# A nanobody against a bacterial acyltransferase

The surface this nanobody covers is a set of short strands and their adjoining loops on a bacterial acyltransferase. Aromatic and aliphatic side chains make up much of it, with lysines and glutamates nearby. All structures and binding effects described here are computed, and however reasonable they look, none has been measured.

Target sequence: THGIYYQANGRLSIGKGTYIAPNVGLITENHDVSEPNKRAGAKDVIIGEKCWIGMNSVILPGVTLGDHTVVGAGAIVTKSFLEGYCVIAGNPAKKIKEIEK

Starting nanobody: QVQLVESGGGLVQPGGSLRLSCAASGIFFFLYDKGWYRQAPGKQRELVARSTDSGTTTYADSVKGRFTISRDNDKSTVYLQMNSLKPEDTAVYYCNINLDDPYIGMREESWGQGTQVTVSS

Co-folded model of the target and the binder:
């Protein structure tokens, strides 16, 4: 209930049972910053079911996280982790361990 | 706050089998290390079996080859299959879950109330 939620022009989808900790940035984008006069397509953020999105983390446009993904506190997630069942952490976030299904 | 409910204990003859179950409340069961401990009268509680969130298992020497820890993350349940039971296995068996993950920033441990296993002819 205390998370910071930021959404631009893309779609945000959060699966059932996912926890979003406070101060999380969920950023969608439809703007090509390299060509400011040309509109890029929207970049969605898709978070699967039963994920844990840690405090102070940021999920960047175009990222898809599979079910049961744990995003460590303070992580900056710049790419997708489609299979889920893992812990990702750091800036940029990398898989640090697997969770057994 | 996670609550644990054990079941499956009882009286069994030597050589018999029992399966203990421990159902946890909560949607993030998959994050916890799970374990079974036991305590016989007048003895200290001892580890029987433990399984990490990544699936690595550890067993007490006295139960290796006879006991198997397993889990069902969808049902938030951890199991202990106990085969070839001996009188020495008689104890109260406790379920334990433990989360100590620096990436989540939480420490939490919880114990069940225990279930009696008695192995007697």
């Amino acid at each position: 209930t205390h998370g910071i939620y930021y959404q631009a022009n893309g779609r945000l989808s959060i699966g059932k049972g996912t926890y979003i900790a406070p101060n999380v940035g969920l950023i969608t984008e439809n703007h090509d910053v390299s060509e400011p006069n040309k509109r890029a397509g929207a970049k969605d953020v898709i978070i699967g079911e039963k994920c844990w999105i840690g405090m102070n983390s940021v999920i960047l446009p175009g990222v898809t996280l599979g079910d049961h993904t744990v995003v460590g506190a303070g992580a900056i997630v710049t790419k997708s982790f489609l299979e889920g069942y893992c812990v990702i952490a750091g800036n940029p976030a990398k898989k640090i361990k697997e969770i057994e299904k | 706050q996670v609550q644990l409910v054990e079941s499956g204990g009882g009286l069994v003859q030597p050589g018999g089998s029992l399966r203990l179950s421990c159902a946890a409340s909560g949607i993030f069961f998959f994050l916890y290390d799970k374990g079974w401990y036991r305590q016989a009268p007048g003895k200290q509680r001892e580890l029987v079996a433990r399984s990490t969130d990544s699936g690595t298992t550890t067993y007490a020497d006295s139960v290796k080859g006879r006991f198997t820890i397993s889990r069902d993350n969808d049902k938030s349940t951890v199991y202990l299959q106990m085969n070839s039971l001996k009188p020495e296995d008689t104890a109260v068996y406790y379920c334990n879950i433990n989360l100590d993950d620096p990436y989540i920033g939480m420490r939490e441990e919880s114990w069940g109330q225990g279930t009696q296993v008695t192995v007697s002819s």

Numbering is sequential along each chain and follows no antibody scheme. At the start, the binder's CDR1 rests against target Tyr19, Trp52, Val70 and Ile99, CDR2 meets target Lys97 and Glu100, and CDR3 reaches target Trp52, Ala73 and Ile96. Every edit is in the binder. Each variant is built on and compared with the reference, the best design so far.

## Phe28Tyr and Asp101Glu

Phe28Tyr with Asp101Glu leaves predicted affinity about the same, so the reference stays. In CDR1, Phe28 lies against target Tyr19, Lys50, Cys51 and Trp52. Tyrosine keeps the Trp52 contact and hydrogen bonds to the backbone of target Gly17 and Tyr19, perhaps an even trade for the lost packing. In CDR3, Glu101 preserves the salt bridge to target Lys97.

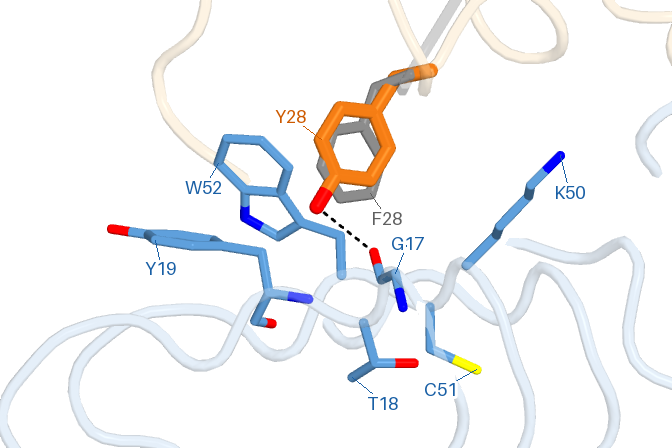
Phe28Tyr near target Gly17, Tyr19 and Trp52, with the old side chain gray, the new one orange and target residues blue. Each close-up shows one of several predicted models, with close polar atoms joined by dashes; a bond that most other predictions lack is treated as absent in the text.

## Phe30Met, Asp53Ala and Ile104Arg

The predicted effect of Phe30Met, Asp53Ala and Ile104Arg is strongly negative, and no reliable complex emerges. The edits remove an aromatic ring from target His68 and Ile99, delete a salt bridge to target Lys97, and put a charge where isoleucine meets target Trp52 and Val70. Any of these could be responsible.

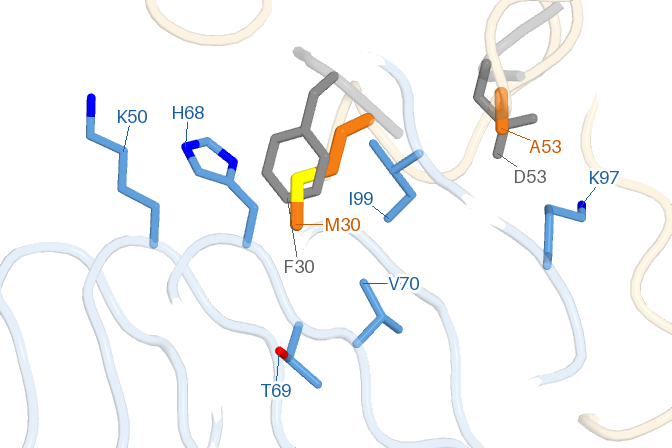
Phe30Met and Asp53Ala with target His68, Lys97 and Ile99.

## Ile27Leu and Ser54Lys

Together, Ile27Leu and Ser54Lys are expected to reduce affinity, and the binder's placement becomes uncertain. Ile27 has no consistent contact, and Ser54 only grazes target Glu98 and Glu100, so the contacts do not explain the loss.

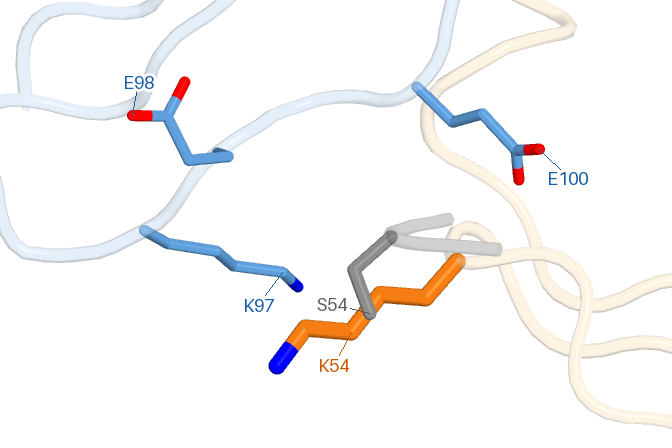
Ser54Lys beside target Lys97, Glu98 and Glu100.

## Leu31Ile and Ser54Asp

Leu31Ile with Ser54Asp is computed to be neutral and is not kept. Leu31 sits against target Val70, whereas isoleucine only brushes Val70 and Ile99. Asp54, like serine, stays at the margin of target Glu98 and Glu100, which may be why its charge is tolerated.

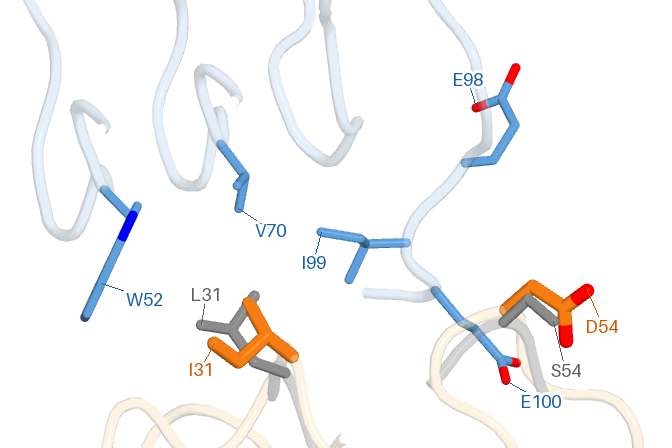
Leu31Ile and Ser54Asp with target Val70, Glu98, Ile99 and Glu100.

## Tyr103Val

Tyr103Val underperforms in silico and yields no dependable binding geometry. In CDR3, Tyr103 makes a main-chain hydrogen bond with target Ala73 and lays its side chain against target Ala89 and Ile96. Valine could make the same bond, so the loss probably reflects the missing ring.

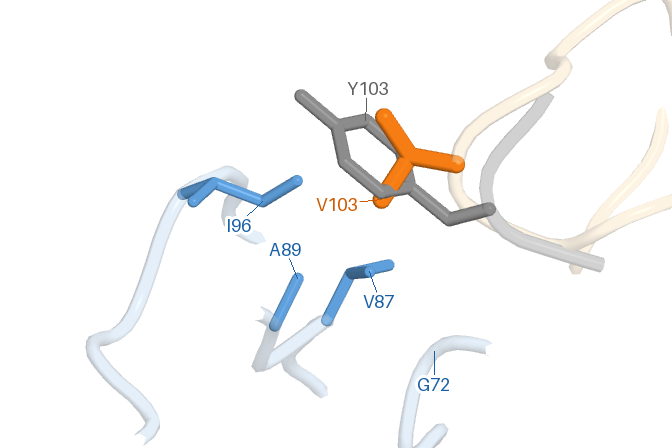
Tyr103Val near target Val87, Ala89 and Ile96.

## Asp53Ser, Ser54Lys and Tyr103Glu

The variant with Asp53Ser, Ser54Lys and Tyr103Glu is expected to be a weaker binder, with no settled position on the target. Serine cannot form a salt bridge to target Lys97, and glutamate offers a charge to nonpolar target Ala89 and Ile96. Their effects cannot be separated from that of Lys54.

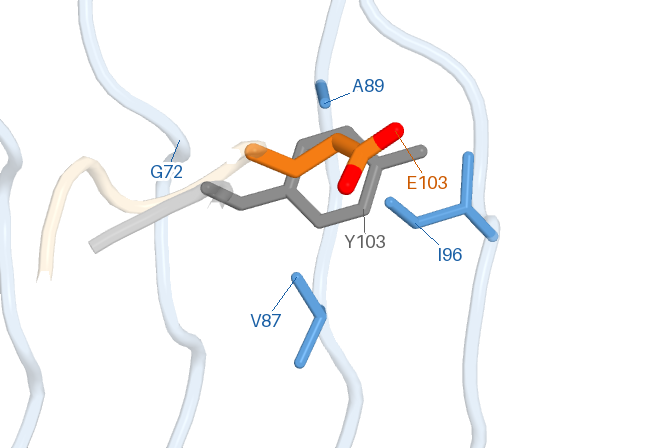
Tyr103Glu near target Val87, Ala89 and Ile96.

## Asp53Asn

Asp53Asn is expected to enhance affinity and becomes the reference. The salt bridge from this CDR2 residue to target Lys97 turns into a hydrogen bond, while the main-chain bond with target Glu100 persists. A neutral amide may suit the spot because it engages the lysine without bringing negative charge close to target Glu98 and Glu100.

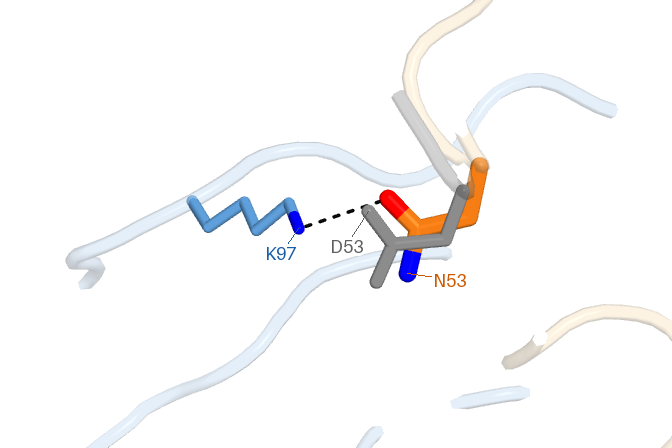
Asp53Asn with target Lys97.

## Leu31Tyr

Leu31Tyr outperforms the reference in silico and replaces it. In the Asn53 design, Leu31 touches target Trp52, whereas tyrosine spans target Val70, Val87 and Ile99. Binder Phe30 also gains target Val70 and binder Tyr103 gains target Val87, although binder Ile104 loses Val70. The larger side chain probably covers this hydrophobic patch more fully.

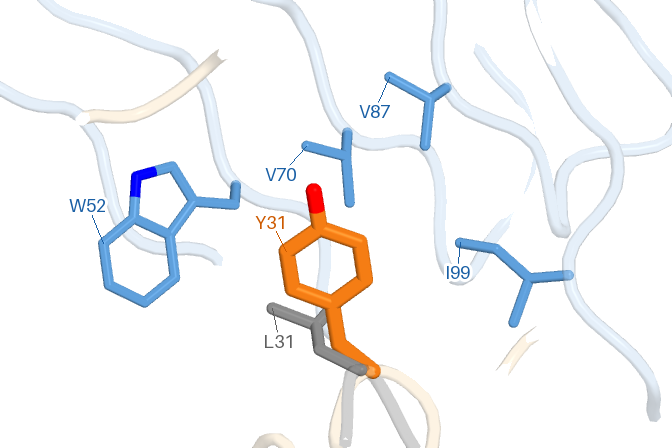
Leu31Tyr among target Trp52, Val70, Val87 and Ile99.

## Phe28Leu, Asp100Asn and Pro102Glu

The combination of Phe28Leu, Asp100Asn and Pro102Glu is computed to be favorable, and all three carry forward. Leucine keeps target Trp52 but gives up Tyr19 and Cys51, while binder Ile27 settles against target Tyr19 and Trp52. Binder positions 100 and 102 make no lasting contact before or after. The gain could come from repacking in CDR1 or an indirect effect in CDR3.

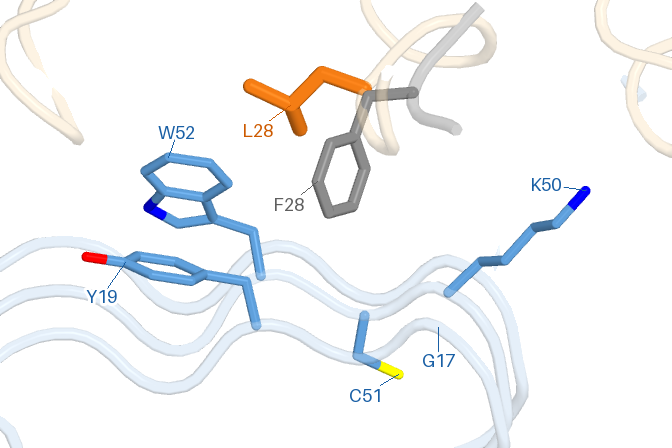
Phe28Leu near target Tyr19, Cys51 and Trp52.

## Ile104Val

The predicted effect of Ile104Val is negative, so isoleucine stays. Both side chains touch target Trp52. Valine, one carbon smaller, may cover the indole less well, but the contacts show no clear cause.

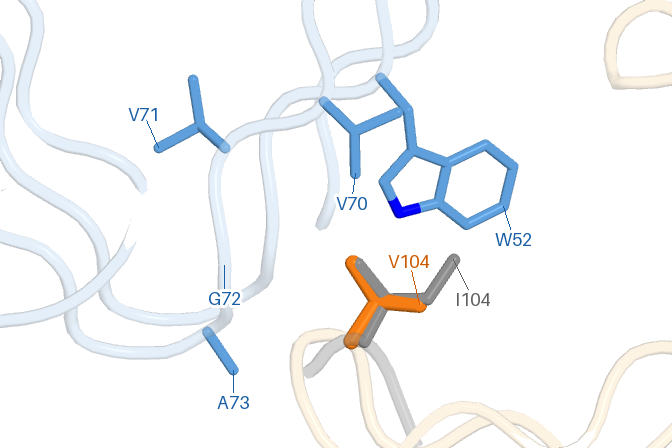
Ile104Val beside target Trp52 and Val70.

## Phe30Trp, Tyr31Ile and Ile104Val

Phe30Trp, Tyr31Ile and Ile104Val together are expected to reduce affinity sharply. Tryptophan retains target His68, Val70 and Ile99 and adds a hydrogen bond to the backbone of target Lys50, and binder Asp101 regains its salt bridge to target Lys97. However, Ile31 abandons target Val70, Val87 and Ile99 for Trp52, and binder Ile27 loses its packing. Val104 still meets target Trp52. The new polar contacts apparently cannot offset the losses.

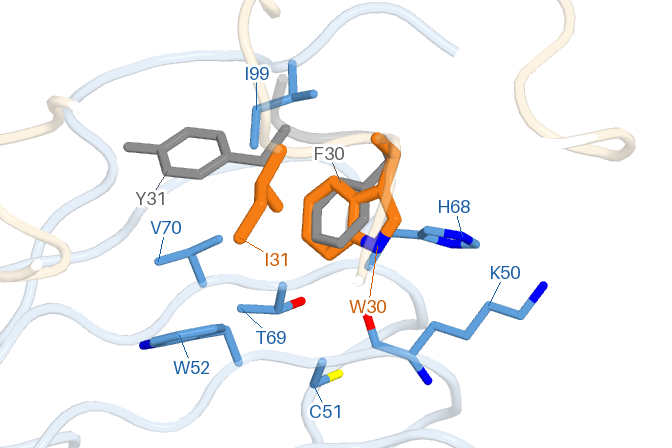
Phe30Trp and Tyr31Ile with target Lys50, Trp52, His68, Val70 and Ile99.

## Phe30Leu, Tyr31Val and Tyr103Phe

With Phe30Leu, Tyr31Val and Tyr103Phe, the nanobody is expected to be a much weaker binder, and its orientation is unresolved. Both CDR1 rings over target Val70 and Ile99 give way to smaller side chains, a plausible cause. The cost of removing the Tyr103 hydroxyl near target Val87 and Ile96 remains unknown.

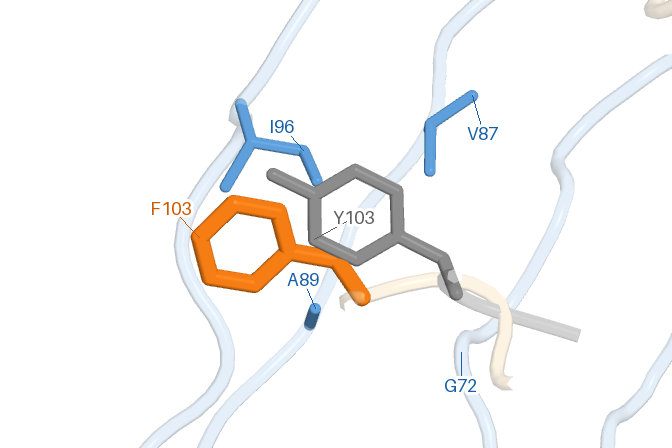
Tyr103Phe near target Val87, Ala89 and Ile96.

## Phe30Leu, Asn53Asp and Gly55Arg

The set Phe30Leu, Asn53Asp and Gly55Arg is computed to be highly unfavorable, with no trustworthy docking arrangement. It shrinks the side chain on target His68, Val70 and Ile99, reverses the helpful Asp53Asn edit, and adds bulk where glycine skims target Glu100. All three may contribute.

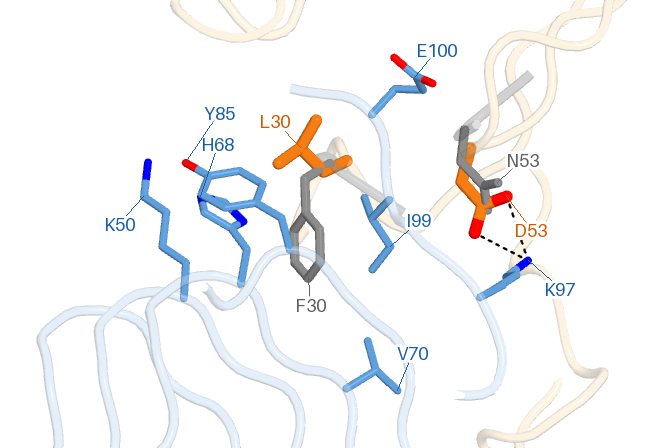
Phe30Leu and Asn53Asp with target His68, Val70, Lys97, Ile99 and Glu100.

## Leu28Phe, Ser54Lys and Tyr103Glu

Leu28Phe with Ser54Lys and Tyr103Glu underperforms badly in silico and cannot be placed with confidence. Phenylalanine has already been accommodated beside target Trp52, so suspicion falls on the charged residues. Glu103 is a poor match for target Val87, Ala89 and Ile96. Lys54, despite the nearby target glutamates, has appeared only in losing variants, though never alone.

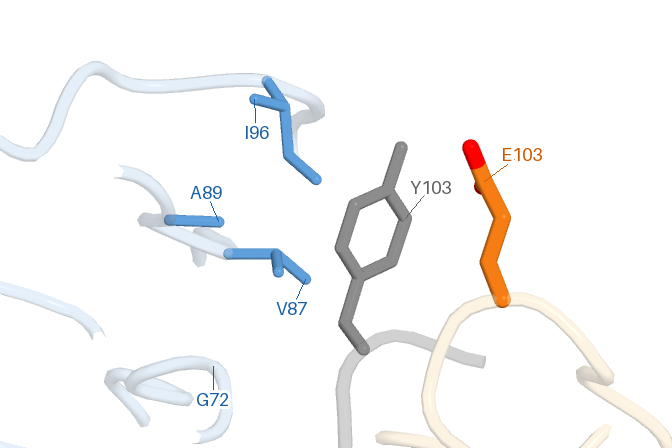
Tyr103Glu near target Val87, Ala89 and Ile96, with the variant laid onto the earlier design's pose.

## Phe30Thr, Tyr31Ser and Ser54Ala

Phe30Thr, Tyr31Ser and Ser54Ala have a large negative predicted effect, leaving no well-defined complex. Small polar side chains replace the rings covering target His68, Val70, Val87 and Ile99. This seems a likelier cause than the lost hydroxyl at peripheral binder position 54.

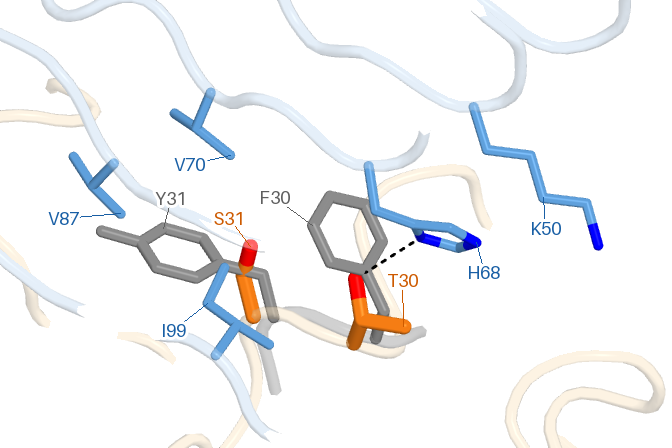
Phe30Thr and Tyr31Ser with target His68, Val70, Val87 and Ile99.

## Thr52Asp and Gly105Leu

Thr52Asp with Gly105Leu is expected to give a stronger binder and becomes the reference. Binder position 52 makes no sustained contact either way. In CDR3, leucine reaches target Ala73, where glycine has no side chain to offer. Binder Tyr31 and Tyr32 gain target Trp52 and binder Leu28 gains target Lys50, while binder Ile27 lets go of target Tyr19 and Trp52. The added packing may explain the gain, but neither edit is tested alone.

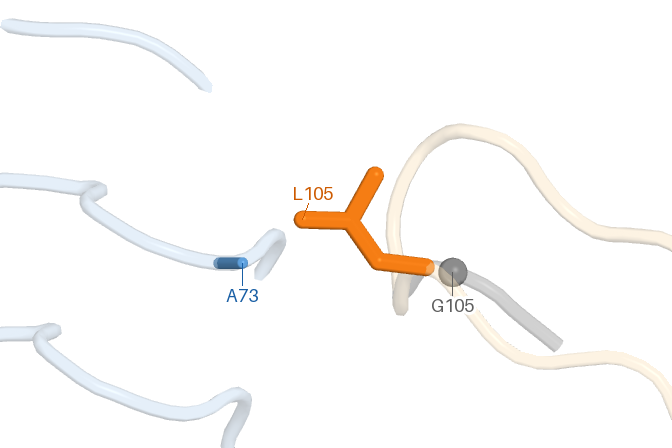
Gly105Leu with target Ala73.

## Leu28Val, Ser54Ile and Ile104Val

The predicted effect of Leu28Val, Ser54Ile and Ile104Val is positive, and all three are kept. Both valines hold target Trp52, with Val28 releasing target Lys50 and Val104 releasing target Val70. Ile54, like serine, only grazes target Lys97, Glu98 and Glu100.

Elsewhere, binder Phe30 gains target Tyr85, binder Asn53 gains target Ile99, and framework Asp74 forms a backbone hydrogen bond to target Lys50. Hydrogen bonds from binder Asn53 to target Lys97 and from binder Asn73 to target Glu100 are lost. Since Ile104Val alone was unfavorable, its companions may outweigh it, or the shifted fit may accommodate it better.

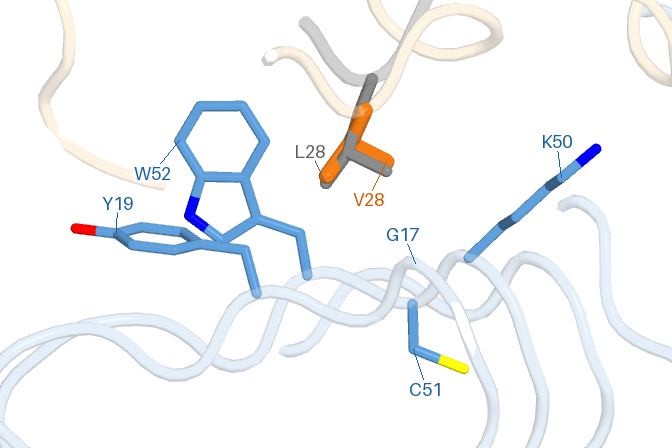
Leu28Val near target Tyr19, Lys50 and Trp52.

## Tyr31His

Tyr31His is expected to reduce affinity greatly, and no convincing complex forms, so tyrosine stays. Tyr31 contacts target Trp52, Val70, Val87 and Ile99. Histidine is aromatic too, but is probably too small and polar for this hydrophobic surface.

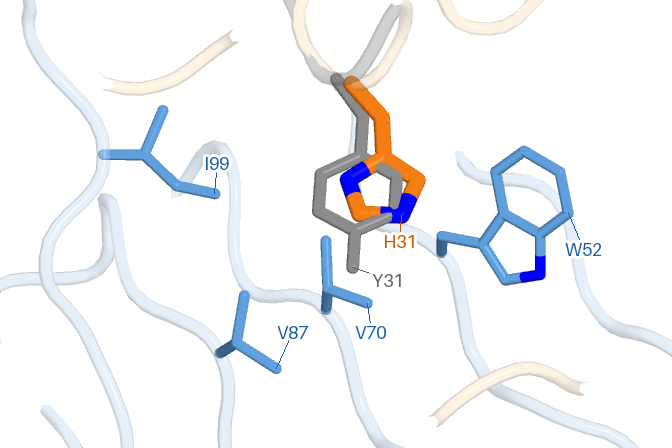
Tyr31His among target Trp52, Val70, Val87 and Ile99.

## What the target wants from a binder

The best design is the reference formed by Leu28Val, Ser54Ile and Ile104Val. It is expected to be a much stronger binder than the start, and its interface is modelled with confidence.

Final nanobody: QVQLVESGGGLVQPGGSLRLSCAASGIVFFYYDKGWYRQAPGKQRELVARSDNIGTTTYADSVKGRFTISRDNDKSTVYLQMNSLKPEDTAVYYCNINLNDEYVLMREESWGQGTQVTVSS

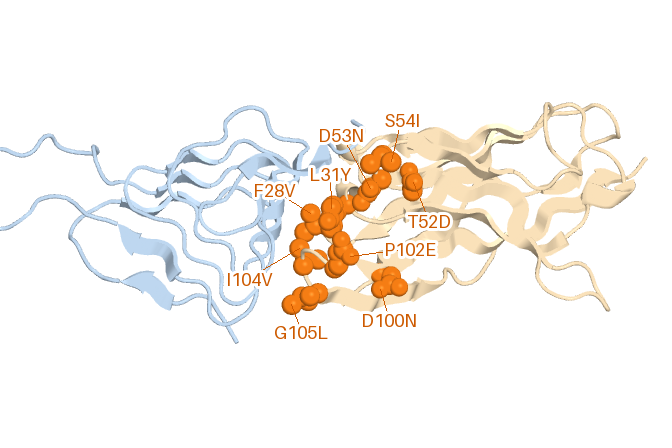
The whole final complex, with the target pale blue, the binder pale orange and side chains that differ from the start as orange spheres.

The predictions favor broad hydrophobic coverage. Binder Tyr31, over target Trp52, Val70, Val87 and Ile99, and binder Tyr103, against target Val87 and Ile96, have the clearest support from single edits. Binder Phe30 covers target His68, Val70, Tyr85 and Ile99, and every variant replacing it fares much worse, though always with other edits present.

Around target Trp52, the favored design sets Val28, Tyr32, Leu99, Val104 and Met106, with Leu105 against target Ala73. Binder position 28 accepts several side-chain sizes, while the preference at 104 may depend on context.

For polar contacts, the predictions favor neutral asparagine over aspartate at binder position 53, along with hydrogen bonds involving the backbone at target Ala73, Glu100 and Lys50. Salt bridges to target Lys97 appear dispensable. The predictions argue against shrinking the aromatic side chains at binder positions 30, 31 and 103 and, less directly, against charges on the hydrophobic patch or lysine at binder position 54.